Engineer: The target is the 4Fe-4S-binding domain of NfuA, an Fe-S cluster biogenesis protein from Gammaproteobacteria: MAIPTRTKEIELLQLVAELERFYTEEELDEIEETDPDRAYELARAQALAEQYGLEPGQQPATDEDLTIDHERVKAALEEAAQLLRGDGGDLELVDIDGSRVRVRMLGACSGCPSSTMDLKTIVERKVKQRVPGISEVVNTI

The starting design is a 63-residue minibinder: AKELIAKARKVGVTEEQIIDAVEITLGPEYVYIYLNYPEMLDKFPAFYRLLKMLIRRAERRNN

The two are predicted to dock like this:
């Protein structure tokens, strides 16, 4: 299953809704000294918030609850493409399907593991920062 | 990253816990990277943070 079930996604997103604030690594280390299970759960919630580009206590919108601004997606993808061109890569938009953006990675590393990493570390991060409500960016061949 | 994953397994961190950490930090589609190209996970410090915490939790239980 390429996308988690609705039930698991809801459970994970409740962790973000229960997070009261972001903690520094030093603060997590202090909590870990006395309550390591709590420290881990806080770190999980924080990592999930970072993955979805959420603030503490924020719930991400579902596909049904959010209208995606396609022009903002295109602008964010152009910013990401500029970064990729520095490494000899490129990308193009294939479509926007609800909260999912499909792109085609082009250039020097299309279809290799480096493209998968660039998709996550450059493209998806940029799009989620610019366009709240996008759940994922996927590579289409 | 392979060395840290091997240490995690040695101290009792389950495969399910490691996969959960991958899913939380990267997304479920990246479980494939963990299973087939675990060295590529070196780029993701959030995953390393969770994995190190899992190791420390397991070490405390062994004591």
């Amino acid at each position: 299953m390429a996308i988690p079930t609705r039930t698991k996604e809801i459970e994970l997103l409740q962790l973000v809704a229960e997070l009261e604030r972001f903690y520094t690594e030093e603060e997590l280390d202090e909590i870990e000294e006395t309550d390591p299970d709590r420290a881990y759960e806080l770190a999980r919630a924080q990592a999930l918030a970072e993955q979805y580009g959420l603030e503490p206590g924020q719930q991400p919108a579902t596909d049904e609850d959010l209208t995606i601004d396609h022009e903002r997606v295109k602008a964010a993808l152009e910013e990401a493409a500029q970064l990729l061109r520095g490494d000899g890569g490129d990308l193009e938009l294939v479509d926007i399907d609800g909260s999912r953006v499909r792109v085609r990675m082009l250039g020097a590393c299309s279809g290799c593991p480096s493209s998968t990493m660039d998709l996550k570390t450059i493209v998806e991060r940029k799009v989620k920062q610019r366009v709240p409500g996008i759940s994922e960016v996927v590579n289409t061949i | 990253a392979k060395e840290l994953i091997a240490k995690a397994r040695k101290v009792g961190v389950t495969e399910e816990q490691i996969i959960d950490a991958v899913e939380i930090t990267l997304g479920p589609e990246y479980v494939y990277i963990y299973l087939n190209y675990p060295e590529m996970l070196d780029k993701f410090p959030a995953f390393y943070r969770l994995l190190k915490m899992l190791i420390r939790r397991a070490e405390r239980r062994n004591n």

Where does it sit?

Analyst: Mainly across two helical patches of the target. Binder helix 5 lies along the target's E32, P36, Y40 and A43, with binder I24 nearby at target L48. Binder helices 3 and 4 meet target M117 and K120. All structures and binding effects here are a model's predictions, not measurements.

Engineer: With that design as the template, the running best, what does L54M+R56Y+R60Y do?

Analyst: Predicted binding is about the same. Both binder arginines give up polar bonds to target E32, while the tyrosines rest against target P36, perhaps an even trade. Binder M54 keeps leucine's contact with target Y40. The template stays.

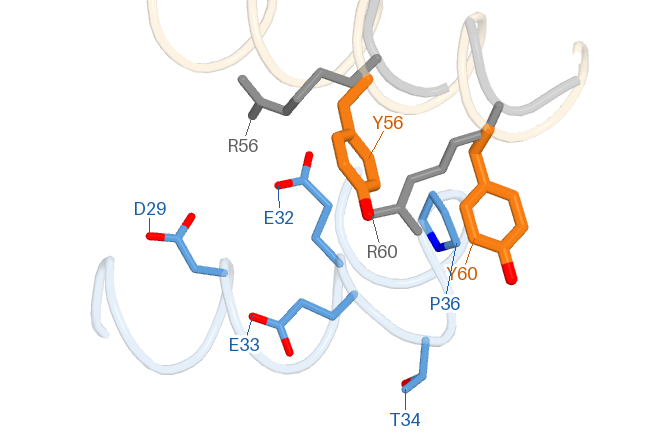
R60Y and R56Y near target E32 and P36, with old side chains gray, new ones orange and target residues blue. Only one of the repeated predictions is pictured each time, with dashes for its possible hydrogen bonds; the text goes by what most predictions agree on, which may be fewer bonds.

Engineer: And A21W+E23D+K43D+L54A?

Analyst: It is predicted to bind more weakly. In the template, binder E23 pairs with target K8, K43 touches target M117, and L54 meets target Y40. The variant has no reliable placement, so contacts cannot explain the loss.

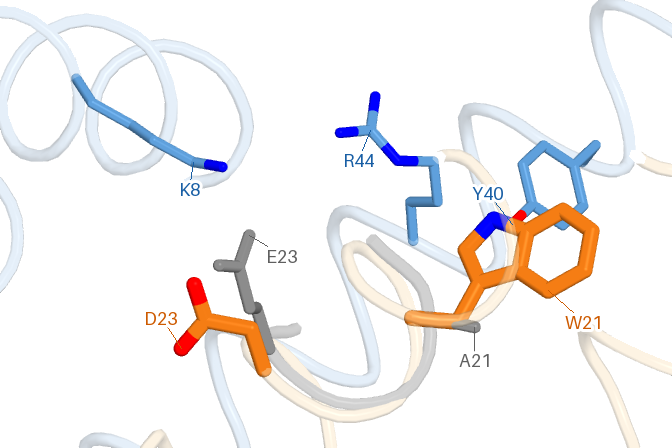
E23D and A21W, overlaid on the earlier pose, near target K8, Y40 and R44.

Engineer: What about I24M+R56N?

Analyst: Binding is expected to hold level, so neither change is kept. Binder M24 retains target L12, R44 and L48, loses A47 and gains a backbone hydrogen bond to Q51. Binder N56 replaces a salt bridge to target E32 with a hydrogen bond.

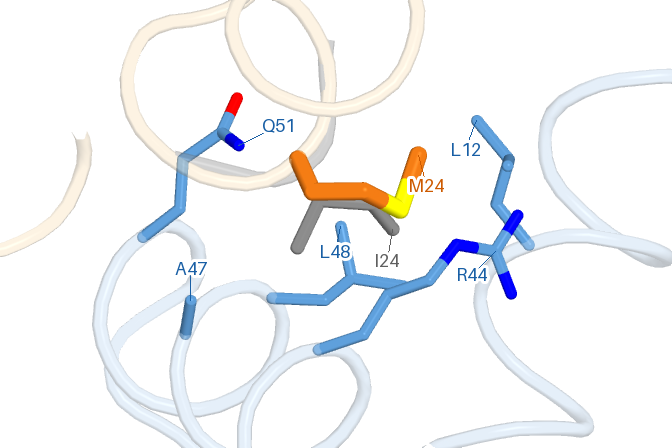
I24M among target L12, R44, A47, L48 and Q51.

Engineer: How does E29S+I33Y fare?

Analyst: It is predicted to bind more tightly and becomes the template. Binder E29 sits near the like-charged target E136, whereas serine hydrogen-bonds to both E136 and K120, plausibly turning repulsion into attraction. Binder Y33 lies against target M117 and K120, where isoleucine meets T116 and M117. Either change could be responsible.

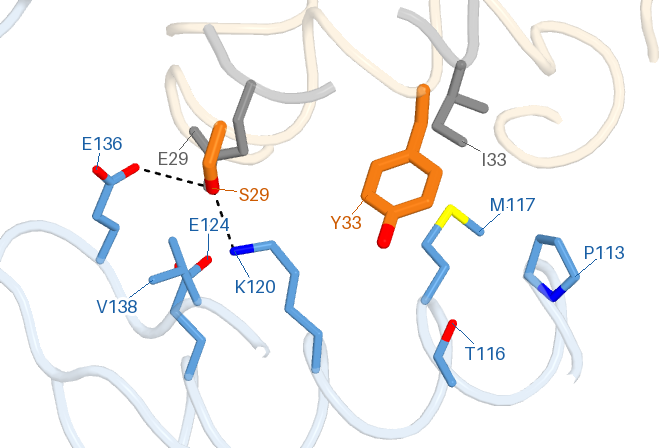
I33Y and E29S near target M117, K120 and E136.

Engineer: What follows from I24L+F44N+M53L?

Analyst: This round is predicted to impair binding. Binder L24 loses target L12, N44 leaves target M117, and L53 misses the target's A39 and A43, which methionine reaches. Thinner nonpolar contact is a likely cause.

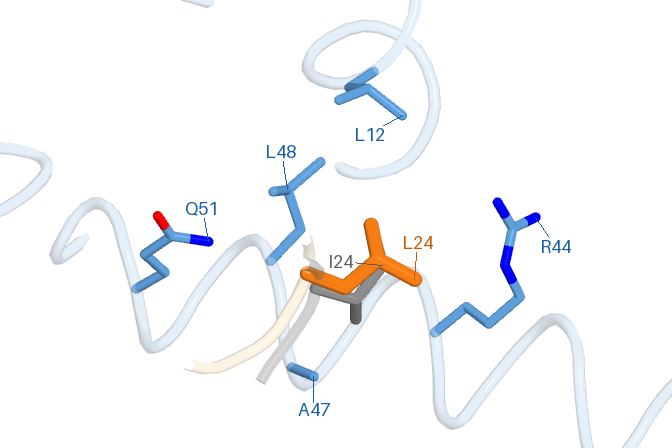
I24L beside target L12, R44 and L48.

Engineer: And E23K+K52R+R60Y?

Analyst: Together they are predicted to improve binding, and all enter the template. Binder R52 forms salt bridges with target D29 and E32, where lysine has no lasting contact. That may outweigh the bridges lost from binder 23 to target K8 and from binder 60 to target E32. Binder Y60 stays against target P36.

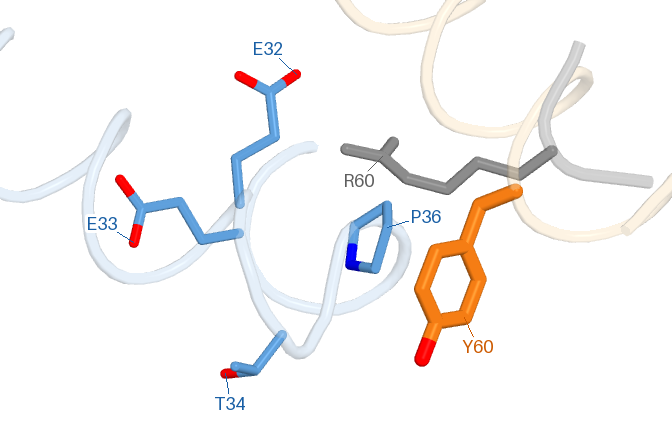
R60Y beside target E32 and P36.

Engineer: What does S29E+K43N+L54E+R57L do?

Analyst: Predicted binding is far weaker, and the binder shifts. Its position 29 loses the hydrogen bonds to target K120 and E136, position 43 its salt bridge to target D118, and position 57 its bridges to target D37 and E41. Binder E54 hydrogen-bonds to target Y40, but the added negative charge probably suits these acidic surroundings poorly.

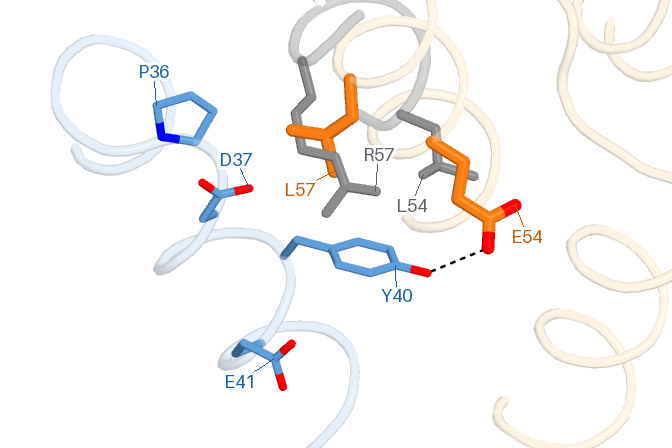
R57L and L54E near target P36, D37, Y40 and E41.

Engineer: How about L50K+L54Y+R57Q?

Analyst: The model predicts weaker binding, in a displaced pose. Binder L50 nestles among target Y40, A43 and R44, while lysine keeps only Y40, perhaps because a charge fits badly there. Binder Y54 and Q57 make no lasting contact with the target.

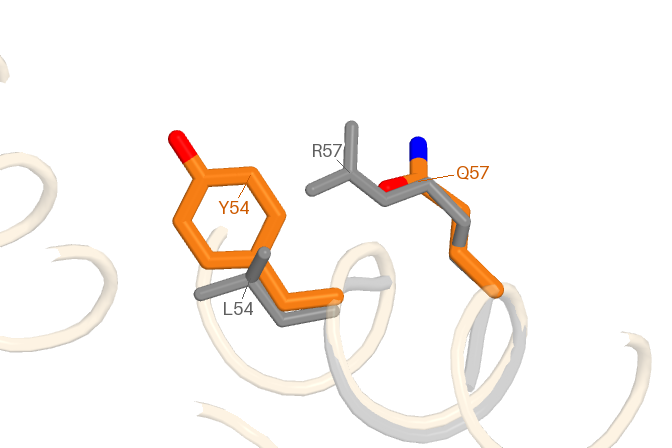
R57Q and L54Y, with the old binder overlaid on the new pose and no target residue close enough to draw.

Engineer: And G27S+Y33I?

Analyst: The pair is predicted to impair binding severely. Binder S27 gains a hydrogen bond to target E124, but I33 loses tyrosine's hold on target M117, and binder P28 leaves the target's I3 and P4. Replacing the loop glycine may distort the turn, though the changes cannot be separated.

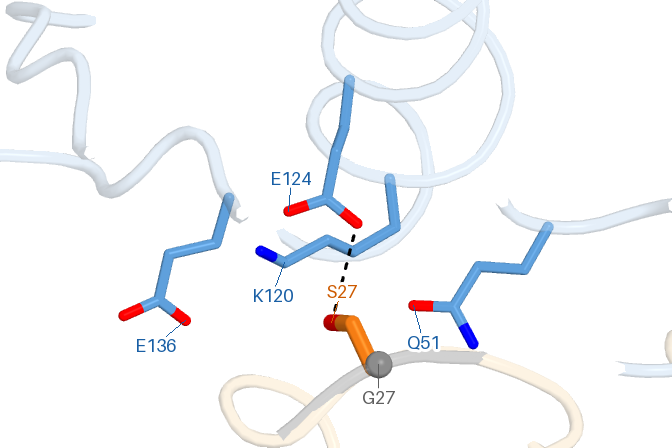
G27S near target Q51, K120, E124 and E136.

Engineer: What happens with Y33V+F44A+M53S?

Analyst: It is predicted to bind much more weakly. Both binder rings on target M117 give way to small side chains that hardly reach it. Binder S53 hydrogen-bonds to target E32 but abandons A39 and A43. Both patches seem to lose nonpolar cover.

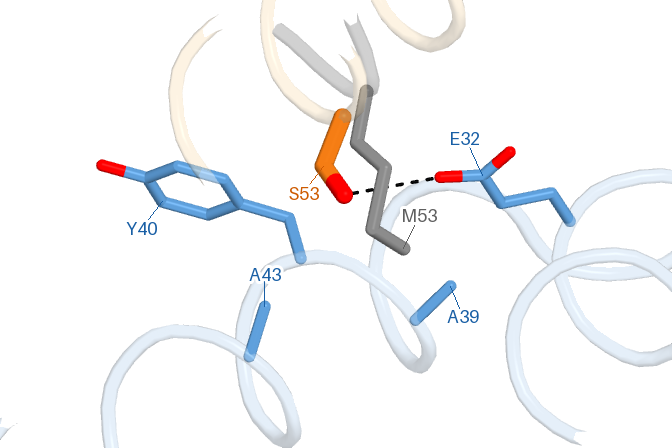
M53S near target E32, A39, Y40 and A43.

Engineer: And Y33F+L54R+R57T?

Analyst: These are predicted to impair binding. Binder F33 still meets target M117, and R54 still meets target Y40. The clearest loss is at binder 57, where short, neutral threonine only grazes target P36 and gives up arginine's salt bridges to D37 and E41.

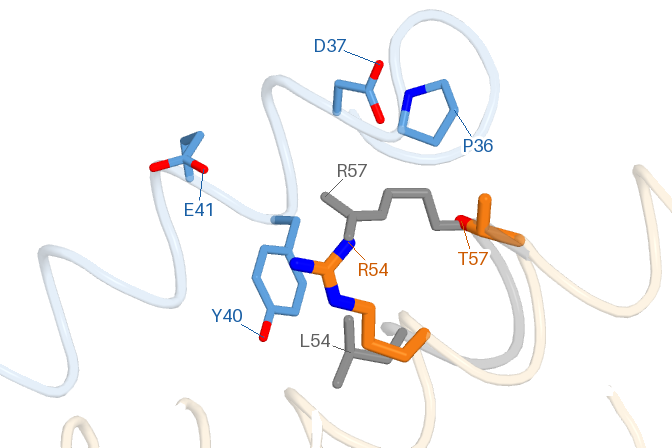
R57T and L54R near target D37, Y40 and E41.

Engineer: What about S29E+K43Y+R52Q+L54M?

Analyst: Far weaker binding is predicted, and the pose moves. Binder E29 pairs with target K120 but sits near the like-charged E124 and loses E136. Binder Y43 and Q52 forfeit salt bridges to the target's D118, D29 and E32, while M54 stays on target Y40. Poorer charge matching may explain it.

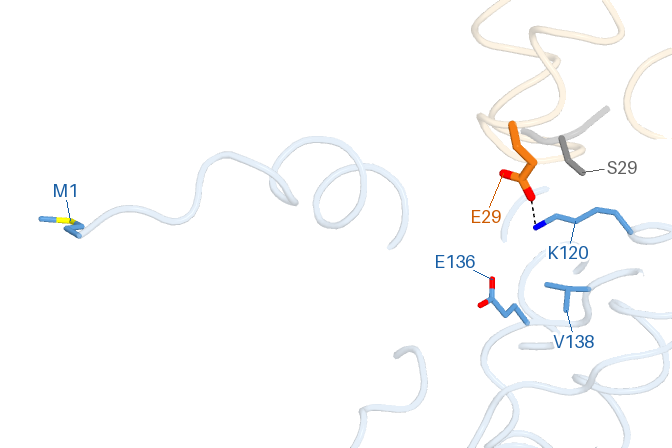
S29E near target K120, E136 and V138.

Engineer: How does Y33N+R56F turn out?

Analyst: It is predicted to bind more weakly. Binder F56 adds target P36 to its E32 contact, but N33 leaves target M117, and binder S29 loses its side-chain bond to target K120. A small polar residue probably covers methionine poorly.

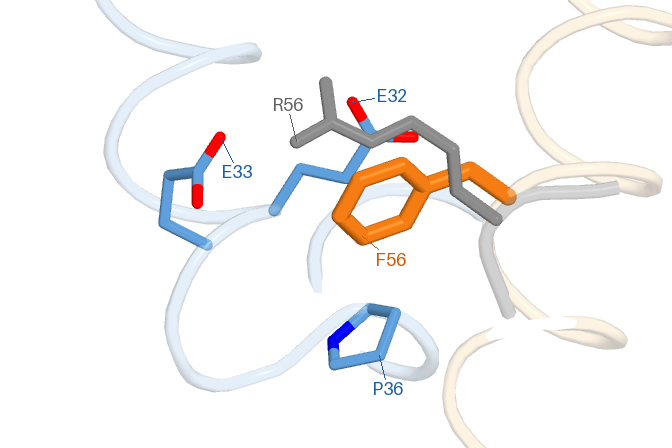
R56F near target E32, E33 and P36.

Engineer: And I24L+Y30L+L50H+R52K?

Analyst: The predicted loss of binding is large. In the template, binder Y30 hydrogen-bonds to target T121 and E124, which leucine cannot do, I24 and L50 flank target R44, and R52 pairs with target D29 and E32. With no dependable pose for the variant, the cause is uncertain.

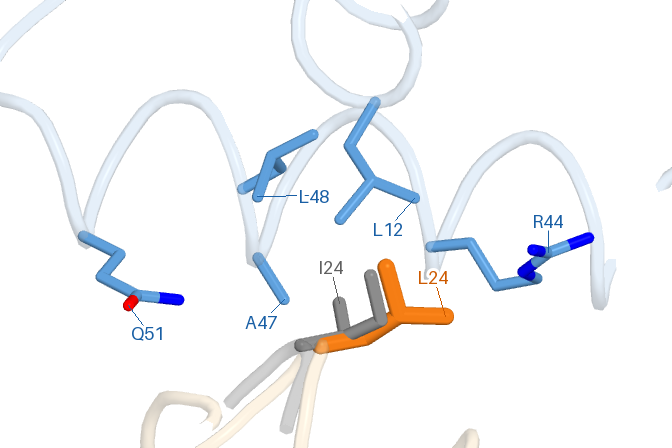
I24L with target L12, R44, A47, L48 and Q51.

Engineer: What does A1M+A46S+R56N+R61H give?

Analyst: It is predicted to bind more tightly, and it becomes the template. Binder N56 adds a hydrogen bond to target E32, and H61 exchanges a salt bridge with target D37 for a hydrogen bond and close contact. Binder positions 1 and 46 have no stable target contact before or after. R56N also appears in an earlier level round, so it cannot be credited alone.

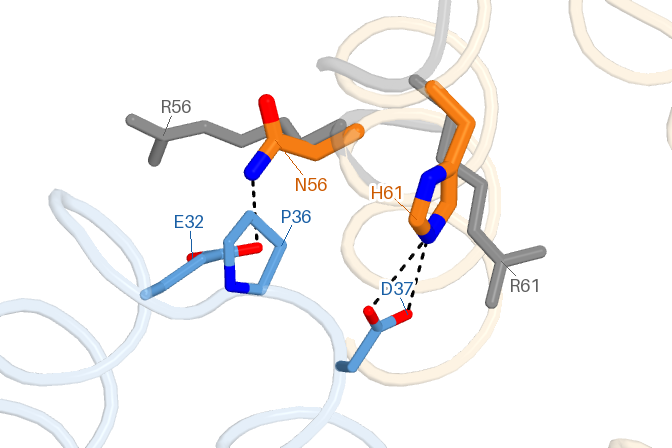
R56N and R61H near target E32, P36 and D37.

Engineer: And S29A+L50N?

Analyst: That is predicted to impair binding sharply. Binder A29 lacks serine's hydroxyl and loses target K120, E136 and V138. Binder N50 keeps target A43 but loses leucine's contacts with Y40 and R44. Either loss could matter.

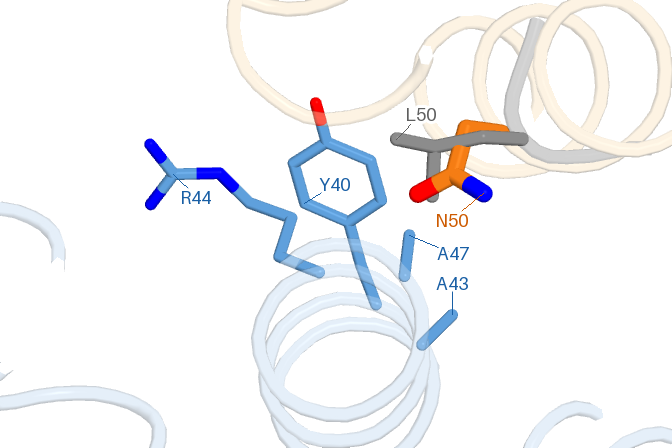
L50N near target Y40, A43, R44 and A47.

Engineer: Which design is best overall?

Analyst: The one carrying A1M+E23K+E29S+I33Y+A46S+K52R+R56N+R60Y+R61H. It is predicted to bind far more tightly than the start, with a confidently modelled interface.

Its sequence is: MKELIAKARKVGVTEEQIIDAVKITLGPSYVYYYLNYPEMLDKFPSFYRLLRMLINRAEYHNN

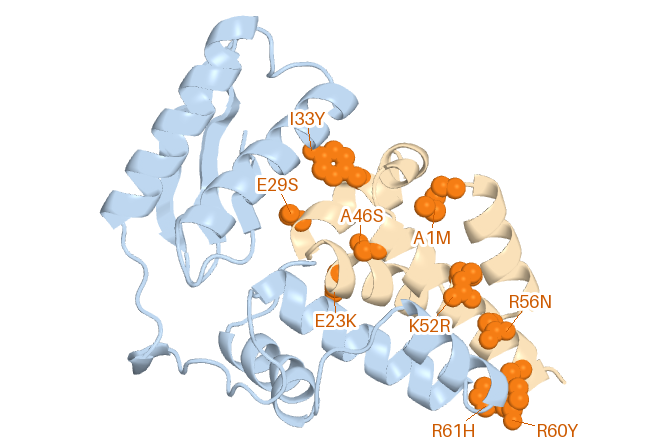
The final complex, with the target pale blue, the binder pale orange and side chains that differ from the start as orange spheres.

Engineer: So what does this target want from a binder?

Analyst: The predictions favor nonpolar cover on both patches: binder I24, L50, M53 and L54 around target Y40, A43 and L48, and binder Y33, M40 and F44 around target M117. They favor hydroxyls at binder S29 and Y30, bonding to target K120, E136, T121 and E124. Charges are best matched, with binder R52 facing target D29 and E32, R57 facing target D37, K43 facing target D118, and D20 facing target R44. Neutral side chains can serve at binder 56, 60 and 61.

On the binder, they disfavor glutamate or alanine at 29, small side chains at 33 and 44, polar ones at 50, and losing the arginine at 57. Every round combines changes, so these preferences remain inferences.